# Nanobody design review: a pyridoxamine 5'-phosphate oxidase family target

The target is a pyridoxamine 5'-phosphate oxidase family protein from Nitriliruptor sp.

Target sequence: MMHRAARTDHARSRDLASARHLGSAAPRLPSRTPNEAGGMGRLSMTSAELDGFFHEERVLRLATLDDEGWPAVAPVWFVWFDGAFWVWNLERAKRTPRLRAGTRCAFTVDAGVEYVELRGASGRLRATFIAEQDVPHEVRTGFSRKYLHTDEPLQPADHHAWIRFDPLTMASWDFRKQAA

Starting nanobody (VHH): EVQLQASGGGLVQAGGSLRLSCAASGRTSQIYRMAWFRQAPGKEREFVTAILVLEGPTSYTDSVKGRFTISRDNAKNTVYLEMNSLKPEDTAVYYCATAFPEYPGPREDEDAYDYWGQGTQVTVSS

In silico complex, binder last:
């Protein structure tokens, strides 16, 4: 059964019928068929390339919906581990109650300046607040290495909570593959 | 949790100097940013200066640039504020504040800081 997606805003971004009001899977960024030999290379990232990309990139732009329905977008730091983004979230941030209520959220991570070097990923997320005893050691040490320049695992703090963001959808691009 | 102890305030003549200290204790290895704010009588608390404790970069509000210097001694978990060429308009209670790591918000925003010291009075006489 085909997933019904709540999409990018354009009909062209959809391979869609009108049945979206019946409940559907989230829309995806443009999907591509595999490129043929001798044609353009595939511009999306493989799982291994995404792992490397999310280990290298430092900022995730997180979108949430406020209580009036406006999108709110803010940068966050993150660790990529176990197929998810892990965020050490400041409790008093305005996004926190929205995320605890299960409000929809989305992300993008991107890099590059010149067109031929642009790369990134975006998608929809499910947020889960994780109790401190359940946070993997690799997440705590990964955060400390990435942002604090130390191997000591990040310790709990009264004003922070861990959020695991699982991608529900993900599309990616790497325009450097076009030149290869 | 982090506890902050600010000290070094006092009365000084215009043109004089003071050195403030802010000593951190508790969970200090995770402190990302430390800052000084000040509150003059009848005014809102305002940003003075901040330092990224691990990387070192500093920032200053315009009215103190060239006169004030923030520095750190990571071995003592302490930041200092050297205040030179003091003016009567520098009279305020000076508060130190700290933030744990998250994507940094604006350094000047009080909401970017998690824990605050009790403050130390600086009075600059004419």
């Amino acid at each position: 059964m085909m997933h019904r997606a709540a999409r990018t805003d354009h009909a062209r971004s959809r391979d869609l019928a009108s049945a979206r009001h019946l409940g559907s899977a989230a829309p995806r960024l443009p999907s591509r068929t595999p490129n043929e030999a001798g044609g353009m290379g595939r511009l999306s990232m493989t799982s291994a390339e995404l792992d490397g990309f999310f280990h290298e990139e430092r900022v995730l732009r997180l979108a949430t919906l406020d209580d009036e329905g406006w999108p709110a977008v803010a940068p966050v730091w993150f660790v990529w581990f176990d197929g998810a983004f892990w965020v050490w979230n400041l409790e008093r941030a305005k996004r926190t109650p929205r995320l605890r209520a299960g409000t929809r959220c989305a992300f993008t991570v991107d890099a590059g300046v010149e067109y031929v070097e642009l790369r990134g990923a975006s998608g929809r997320l499910r947020a889960t607040f994780i109790a401190e005893q359940d946070v993997p050691h690799e997440v705590r040490t990964g955060f400390s290495r990435k942002y604090l320049h130390t191997d000591e695992p990040l310790q709990p703090a009264d004003h922070h909570a861990w959020i695991r963001f699982d991608p529900l959808t993900m599309a990616s691009w790497d325009f450097r593959k076009q030149a290869a | 949790e982090v506890q902050l102890q600010a000290s070094g305030g006092g009365l000084v003549q215009a043109g004089g100097s003071l050195r403030l200290s802010c000593a951190a204790s508790g969970r200090t290895s995770q402190i990302y940013r430390m800052a000084w704010f000040r509150q003059a009588p009848g005014k809102e608390r305002e940003f003075v200066t901040a330092i990224l404790v691990l990387e070192g970069p500093t920032s200053y509000t315009d009215s103190v640039k060239g006169r004030f210097t923030i520095s750190r001694d990571n071995a003592k978990n302490t930041v200092y504020l050297e205040m030179n060429s003091l003016k009567p308009e520098d009279t305020a209670v000076y508060y130190c504040a700290t933030a744990f790591p998250e994507y940094p918000g604006p350094r000047e925003d009080e909401d970017a800081y998690d824990y605050w010291g009790q403050g130390t009075q600086v009075t600059v006489s004419s």

The site combines hydrophobic target residues on strands (P75, V76, W88, L90) and helices (F143, L148) with loops bearing W77, R92 and L154 to A157. The binder initially meets it mostly through CDR3, with help from CDR1 and CDR2. Numbering is sequential along each chain and follows no antibody scheme.

Every structure and verdict here comes from a prediction model and its scoring of the interface, with nothing measured. Each mutant applies two binder swaps to the running best.

## 1. F100Y and D114N

In CDR3, F100 rests against target W88 and A157, while D114 forms a salt bridge with target R92 and touches H159. The mutant is level by the score, so the starting design stays. Y100 adds target H160, while N114 loses the bridge. Either both swaps are tolerated or their effects cancel.

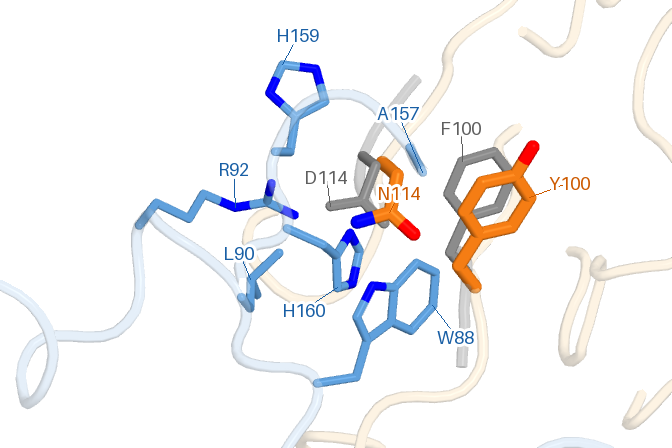
F100Y and D114N near target W88, R92 and H160, with old side chains gray, new ones orange and target residues blue. Each close-up shows one of several predicted models, with close polar atoms joined by dashes; the text goes by what most predictions agree on, which may be fewer bonds.

## 2. Y103G and Y113R

CDR3's Y103 lies against target V59, P75, V76 and W77, and the Y113 backbone hydrogen-bonds to target R92. The pair is predicted to be tolerated, without gain, and is not kept. The pose shifts, G103 only grazes W77, and R113 makes no lasting contact. Binder P104 reaches target V59, perhaps partly replacing the tyrosine.

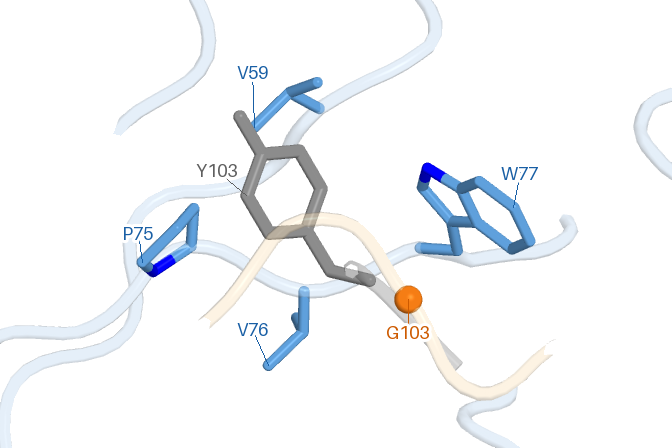
Y103G beside target V59, P75, V76 and W77.

## 3. L54P and A112E

L54 in CDR2 contacts target L148, and A112 in CDR3 just brushes target R92. This mutant is a better predicted binder and becomes the running best. P54 has no stable contact and E112 still only brushes R92, so the contacts do not explain the gain. Longer-range attraction between glutamate and arginine is one possibility.

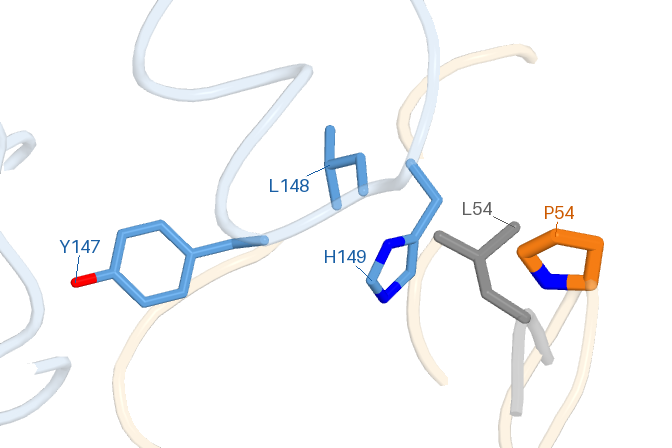
L54P near target Y147, L148 and H149.

## 4. P101V and Y103W

CDR3's P101 nestles among target W88, F143 and L148, while Y103 covers target V59 and P75 to W77. The swaps are predicted to be severely damaging and are dropped. No reliable pose emerges. Valine may lose a loop shape that proline enforces, or tryptophan may not fit where tyrosine does.

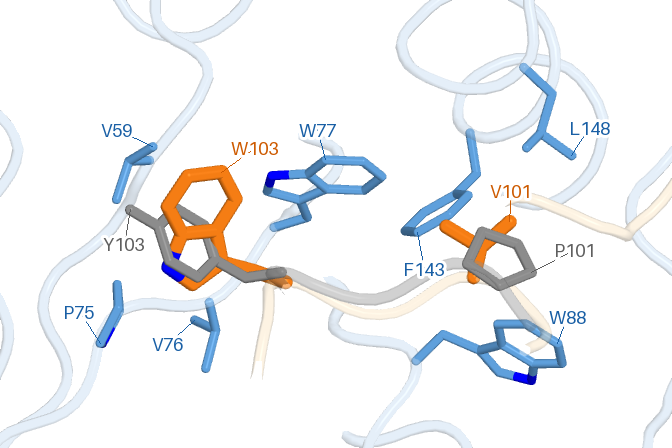
P101V and Y103W with target W77, W88, F143 and L148.

## 5. P54V and F100E

Binder P54 has no steady partner, and F100 leans on target W88 and A157. The mutant is superior by the score, and both swaps carry forward. V54 meets target L148 and H149, while E100 keeps W88 and hydrogen-bonds to target H160. Restored CDR2 packing, a polar partner for the histidine, or both may outweigh the loss of binder Y113's bond to R92.

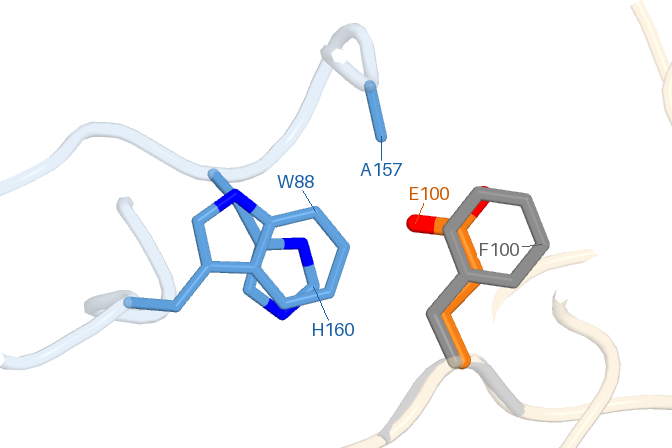
F100E beside target W88, A157 and H160.

## 6. Y103H and D114E

Binder Y103 still covers target V59 and P75 to W77, and D114 pairs with target R92. The result is a far poorer predicted binder, leaving the running best unchanged. Its placement is too uncertain to assign contacts. The more polar histidine may suit the hydrophobic patch badly, or the longer acid may sit awkwardly by R92.

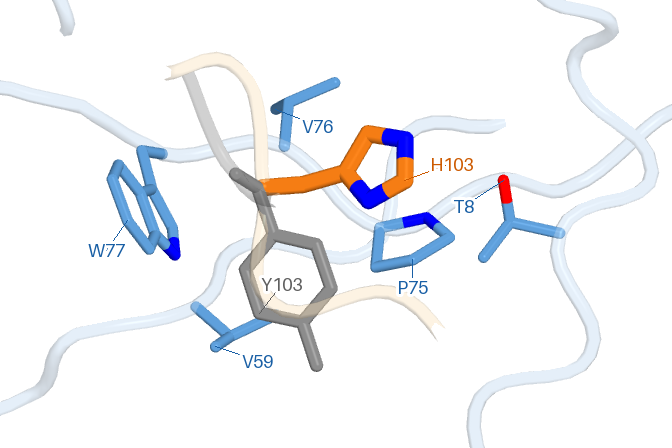
Y103H near target V59, P75, V76 and W77.

## 7. E102D and Y103G

In CDR3, E102 touches target L90 and hydrogen-bonds to H160, while Y103 occupies the patch around target V76. Together the swaps are predicted to be advantageous, giving a new running best.

D102 keeps the H160 bond and lies against W88, while G103 hardly reaches W77. Elsewhere, binder E55 gains a salt bridge to target R58 and binder Y32 reaches L148, although E100 loses its H160 bond. Smaller side chains may let the loops settle differently. Y103G gives no gain in mutant 2, which hints at a role for D102, but neither swap is isolated.

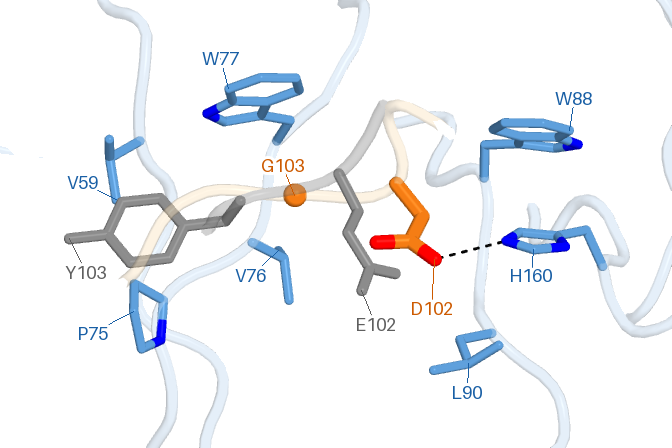
E102D and Y103G among target V76, W77, W88, L90 and H160.

## 8. L52N and D111E

CDR2's L52 has no consistent target contact, and CDR3's D111 bonds to target R92 through its backbone. By the score, the mutant is far inferior and is set aside. N52 remains unengaged and E111 keeps the bond, but binder E100 loses target A157 and H160, and D102 loses its H160 bond. This suggests an indirect disturbance of CDR3.

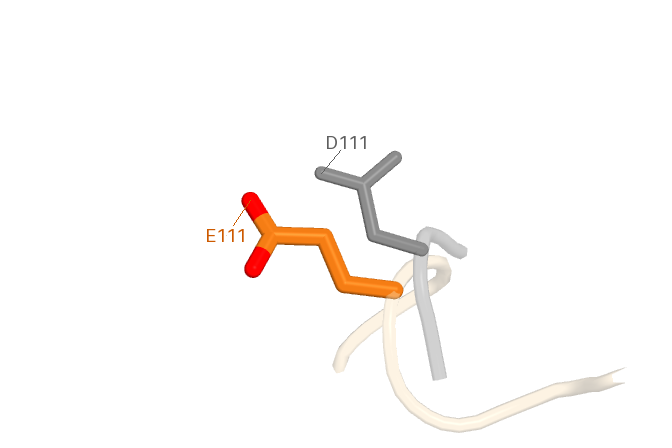
D111E, with no target residue close enough to be drawn.

## 9. E55S and G103L

E55 in CDR2 bridges to target R58, and G103 skims target W77. Predicted binding is much poorer, so neither swap is retained. The model finds no dependable pose. Serine cannot supply the charge for the bridge, and leucine may crowd a loop that has settled around glycine.

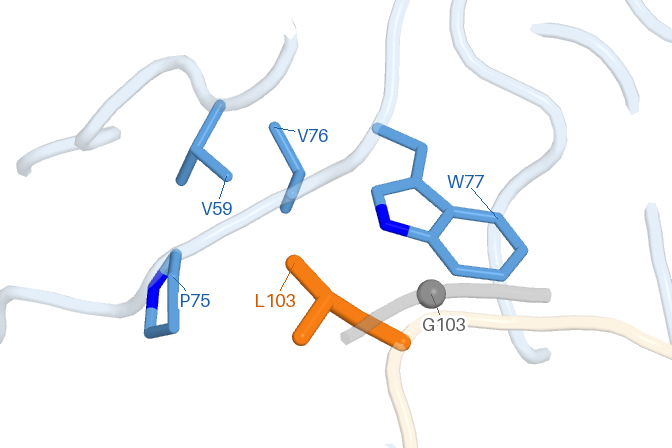
G103L beside target V59, P75, V76 and W77.

## 10. R27I and G103R

CDR1's R27 lies along target Q155, while G103 makes only glancing contact with target W77. The pair is predicted to be highly damaging, and the running best stands. With no trustworthy pose, the cause is uncertain, though arginine at 103 would bring charge to a largely nonpolar patch.

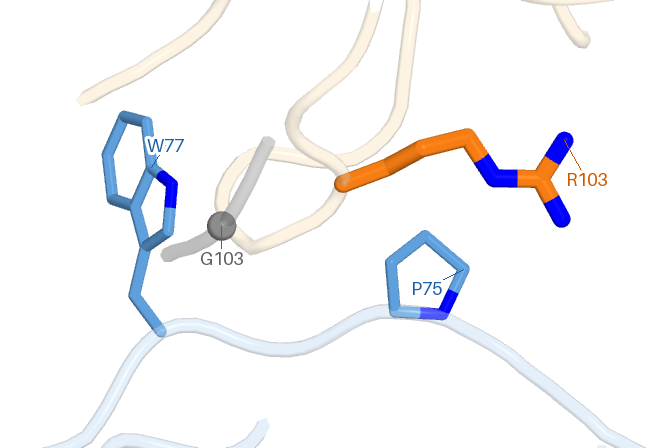
G103R near target P75 and W77.

## 11. G103L and D111Y

Binder G103 sits at the edge of target W77, and the D111 backbone bonds to target R92. This mutant is far inferior by the score and is discarded. It cannot be placed reliably. Sharing G103L with mutant 9 casts suspicion on leucine, although each companion swap also removes an acid.

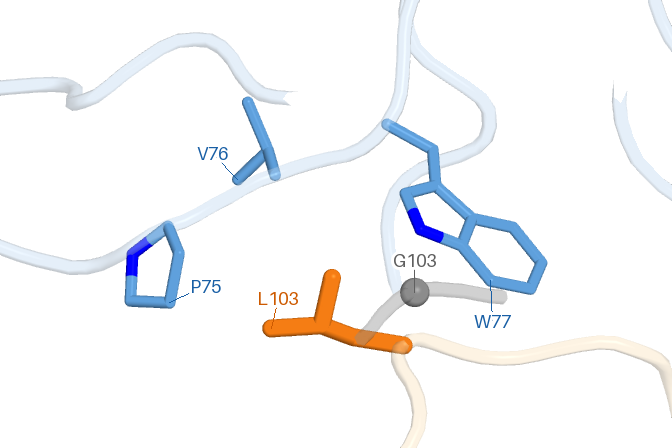
G103L with target P75, V76 and W77.

## 12. Y32N and D102S

Y32 in CDR1 spans target W77 and L148, while D102 contacts target W88 and bonds to H160. A much poorer predicted binder results and is not kept. N32 retains only W77, and S102 touches L90 and H160 without the hydrogen bond. Losing the aromatic ring, the carboxylate or both could account for the drop.

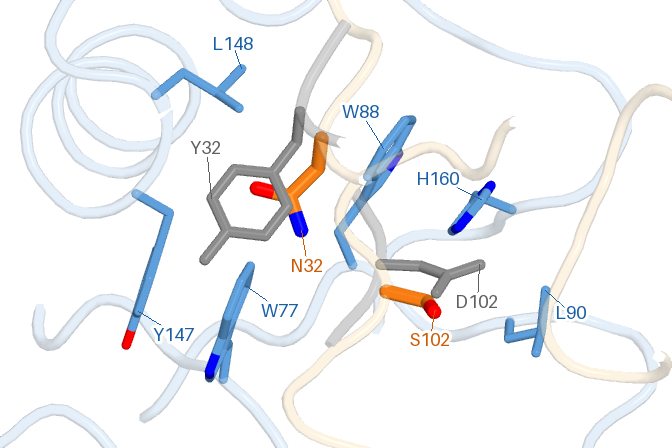
Y32N and D102S near target W77, W88, L148 and H160.

## 13. Y32A and D114E

Binder Y32 rests on target W77 and L148, while D114 by now only grazes target R92 and H160. The swaps are predicted to be very damaging and are rejected. A32 scarcely reaches L148, E114 meets target H159, and binder E100 loses A157 and H160. The missing ring is a plausible cause, but D114E also accompanies the drop in mutant 6.

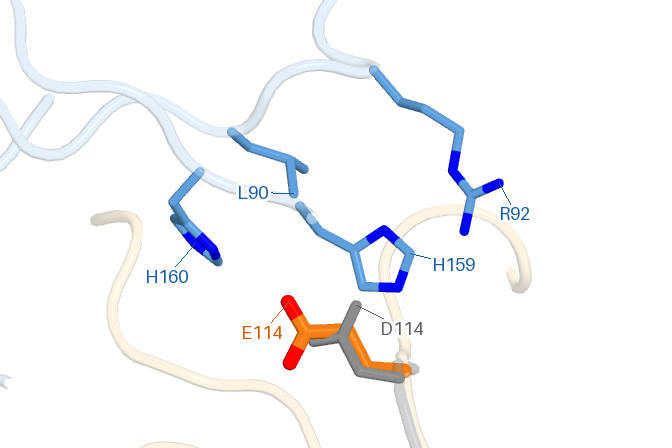
D114E beside target L90, R92, H159 and H160.

## 14. R27D and G103W

Binder R27 contacts target Q155, and G103 lightly touches target W77. The score puts this mutant far below the running best, which stays. No credible pose is found. Aspartate reverses a CDR1 charge, and tryptophan demands room while restricting the backbone, so either could be responsible.

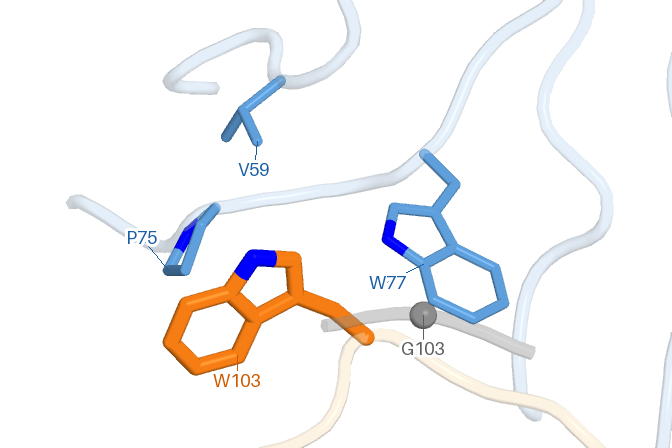
G103W near target V59, P75 and W77.

## 15. R27K and P101T

Binder R27 leans on target Q155, and P101 sits among target W88, F143 and L148. The mutant is a far poorer predicted binder and is dropped. In a shifted pose, K27 has no stable partner, while T101 moves to W77 and makes a backbone bond to H160. Binder I31 takes up F143 and L148, apparently an inadequate substitute for the proline's packing.

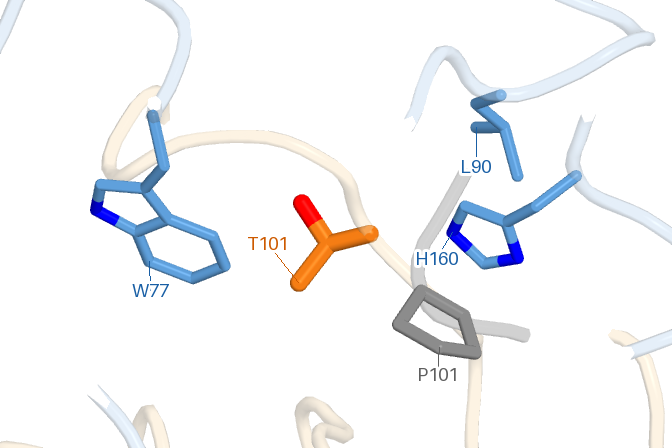
P101T with target W77, L90 and H160, the old binder laid onto the new pose.

## 16. P101Y and D114M

Binder P101 engages the target's W88, F143 and L148 cluster, whereas D114 is marginal to target R92 and H160. Severe damage is predicted, and neither swap carries forward. The pose is unresolved. Tyrosine is much larger than proline and lacks its backbone constraint, so it may distort CDR3.

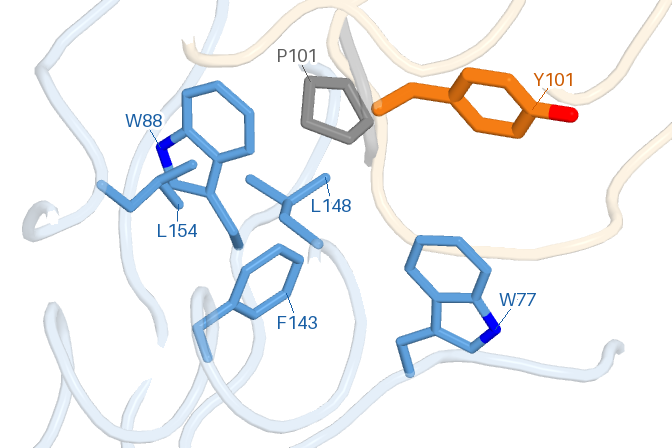
P101Y near target W88, F143 and L148, the mutant laid onto the earlier design's pose.

## 17. P101S and D114R

Again, P101 starts against target W88, F143 and L148, with D114 at the fringe of target R92 and H160. The mutant is greatly inferior by the score and is not adopted. No convincing complex forms in the model. Small and large replacements at 101 fare alike, suggesting that proline's shape matters, though R114 might also repel R92.

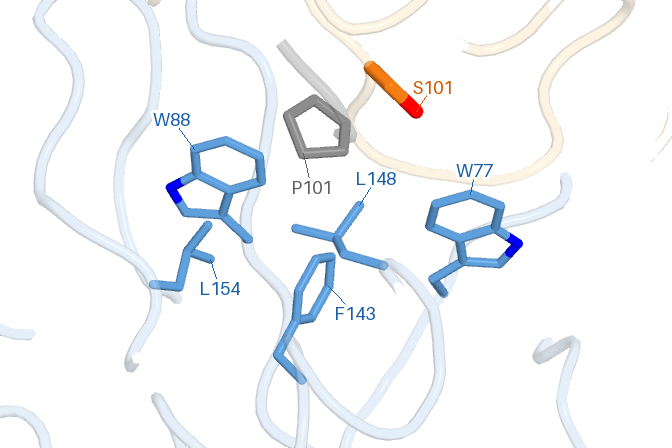
P101S beside target W88, F143 and L148.

## 18. Y32F and D102P

Binder Y32 touches target W77 and L148, and D102 lies against target W88 while bonding to H160. Predicted binding falls sharply, so the running best holds. There is no reliable pose to inspect. Proline removes the carboxylate and stiffens the backbone, making it the likelier cause, but the lost tyrosine hydroxyl cannot be excluded.

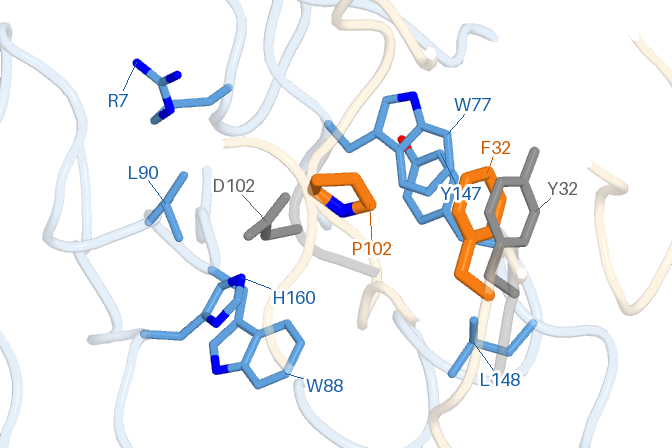
Y32F and D102P among target W77, W88, L148 and H160.

## The overall best and what the target wants

Mutant 7 is the overall best, far superior to the start by the score and with a confidently predicted interface. It carries L54V, F100E, E102D, Y103G and A112E.

Final sequence: EVQLQASGGGLVQAGGSLRLSCAASGRTSQIYRMAWFRQAPGKEREFVTAILVVEGPTSYTDSVKGRFTISRDNAKNTVYLEMNSLKPEDTAVYYCATAEPDGPGPREDEDEYDYWGQGTQVTVSS

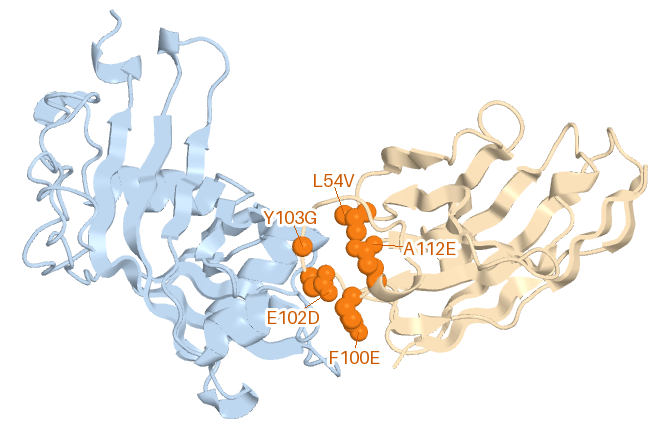
The final complex, with the target pale blue, the binder pale orange and side chains that differ from the start as orange spheres.

The predictions favor a CDR3 with proline at 101 against target W88, F143 and L148, flanked by acids at 100 and 102 that meet W88 and H160. Alongside D102 they favor glycine at 103, with binder P104 covering target P75 to W77.

Around this core, the favored design has tyrosine at 32 for target W77 and L148, a compact hydrophobe at 54 for L148 and H149, and an acid at 55 for R58. Binder R27 and Q30 hold the target's Q155 loop, and the D111 backbone bonds to R92.

The predictions argue against replacing P101, removing the acid at 102, stripping the ring from Y32, or putting leucine, arginine, histidine or tryptophan at 103. Bulk alone does not explain that last pattern, since tyrosine fits there in the earlier designs. Because every swap comes paired with another, these preferences are inferences, firmest where different pairs agree.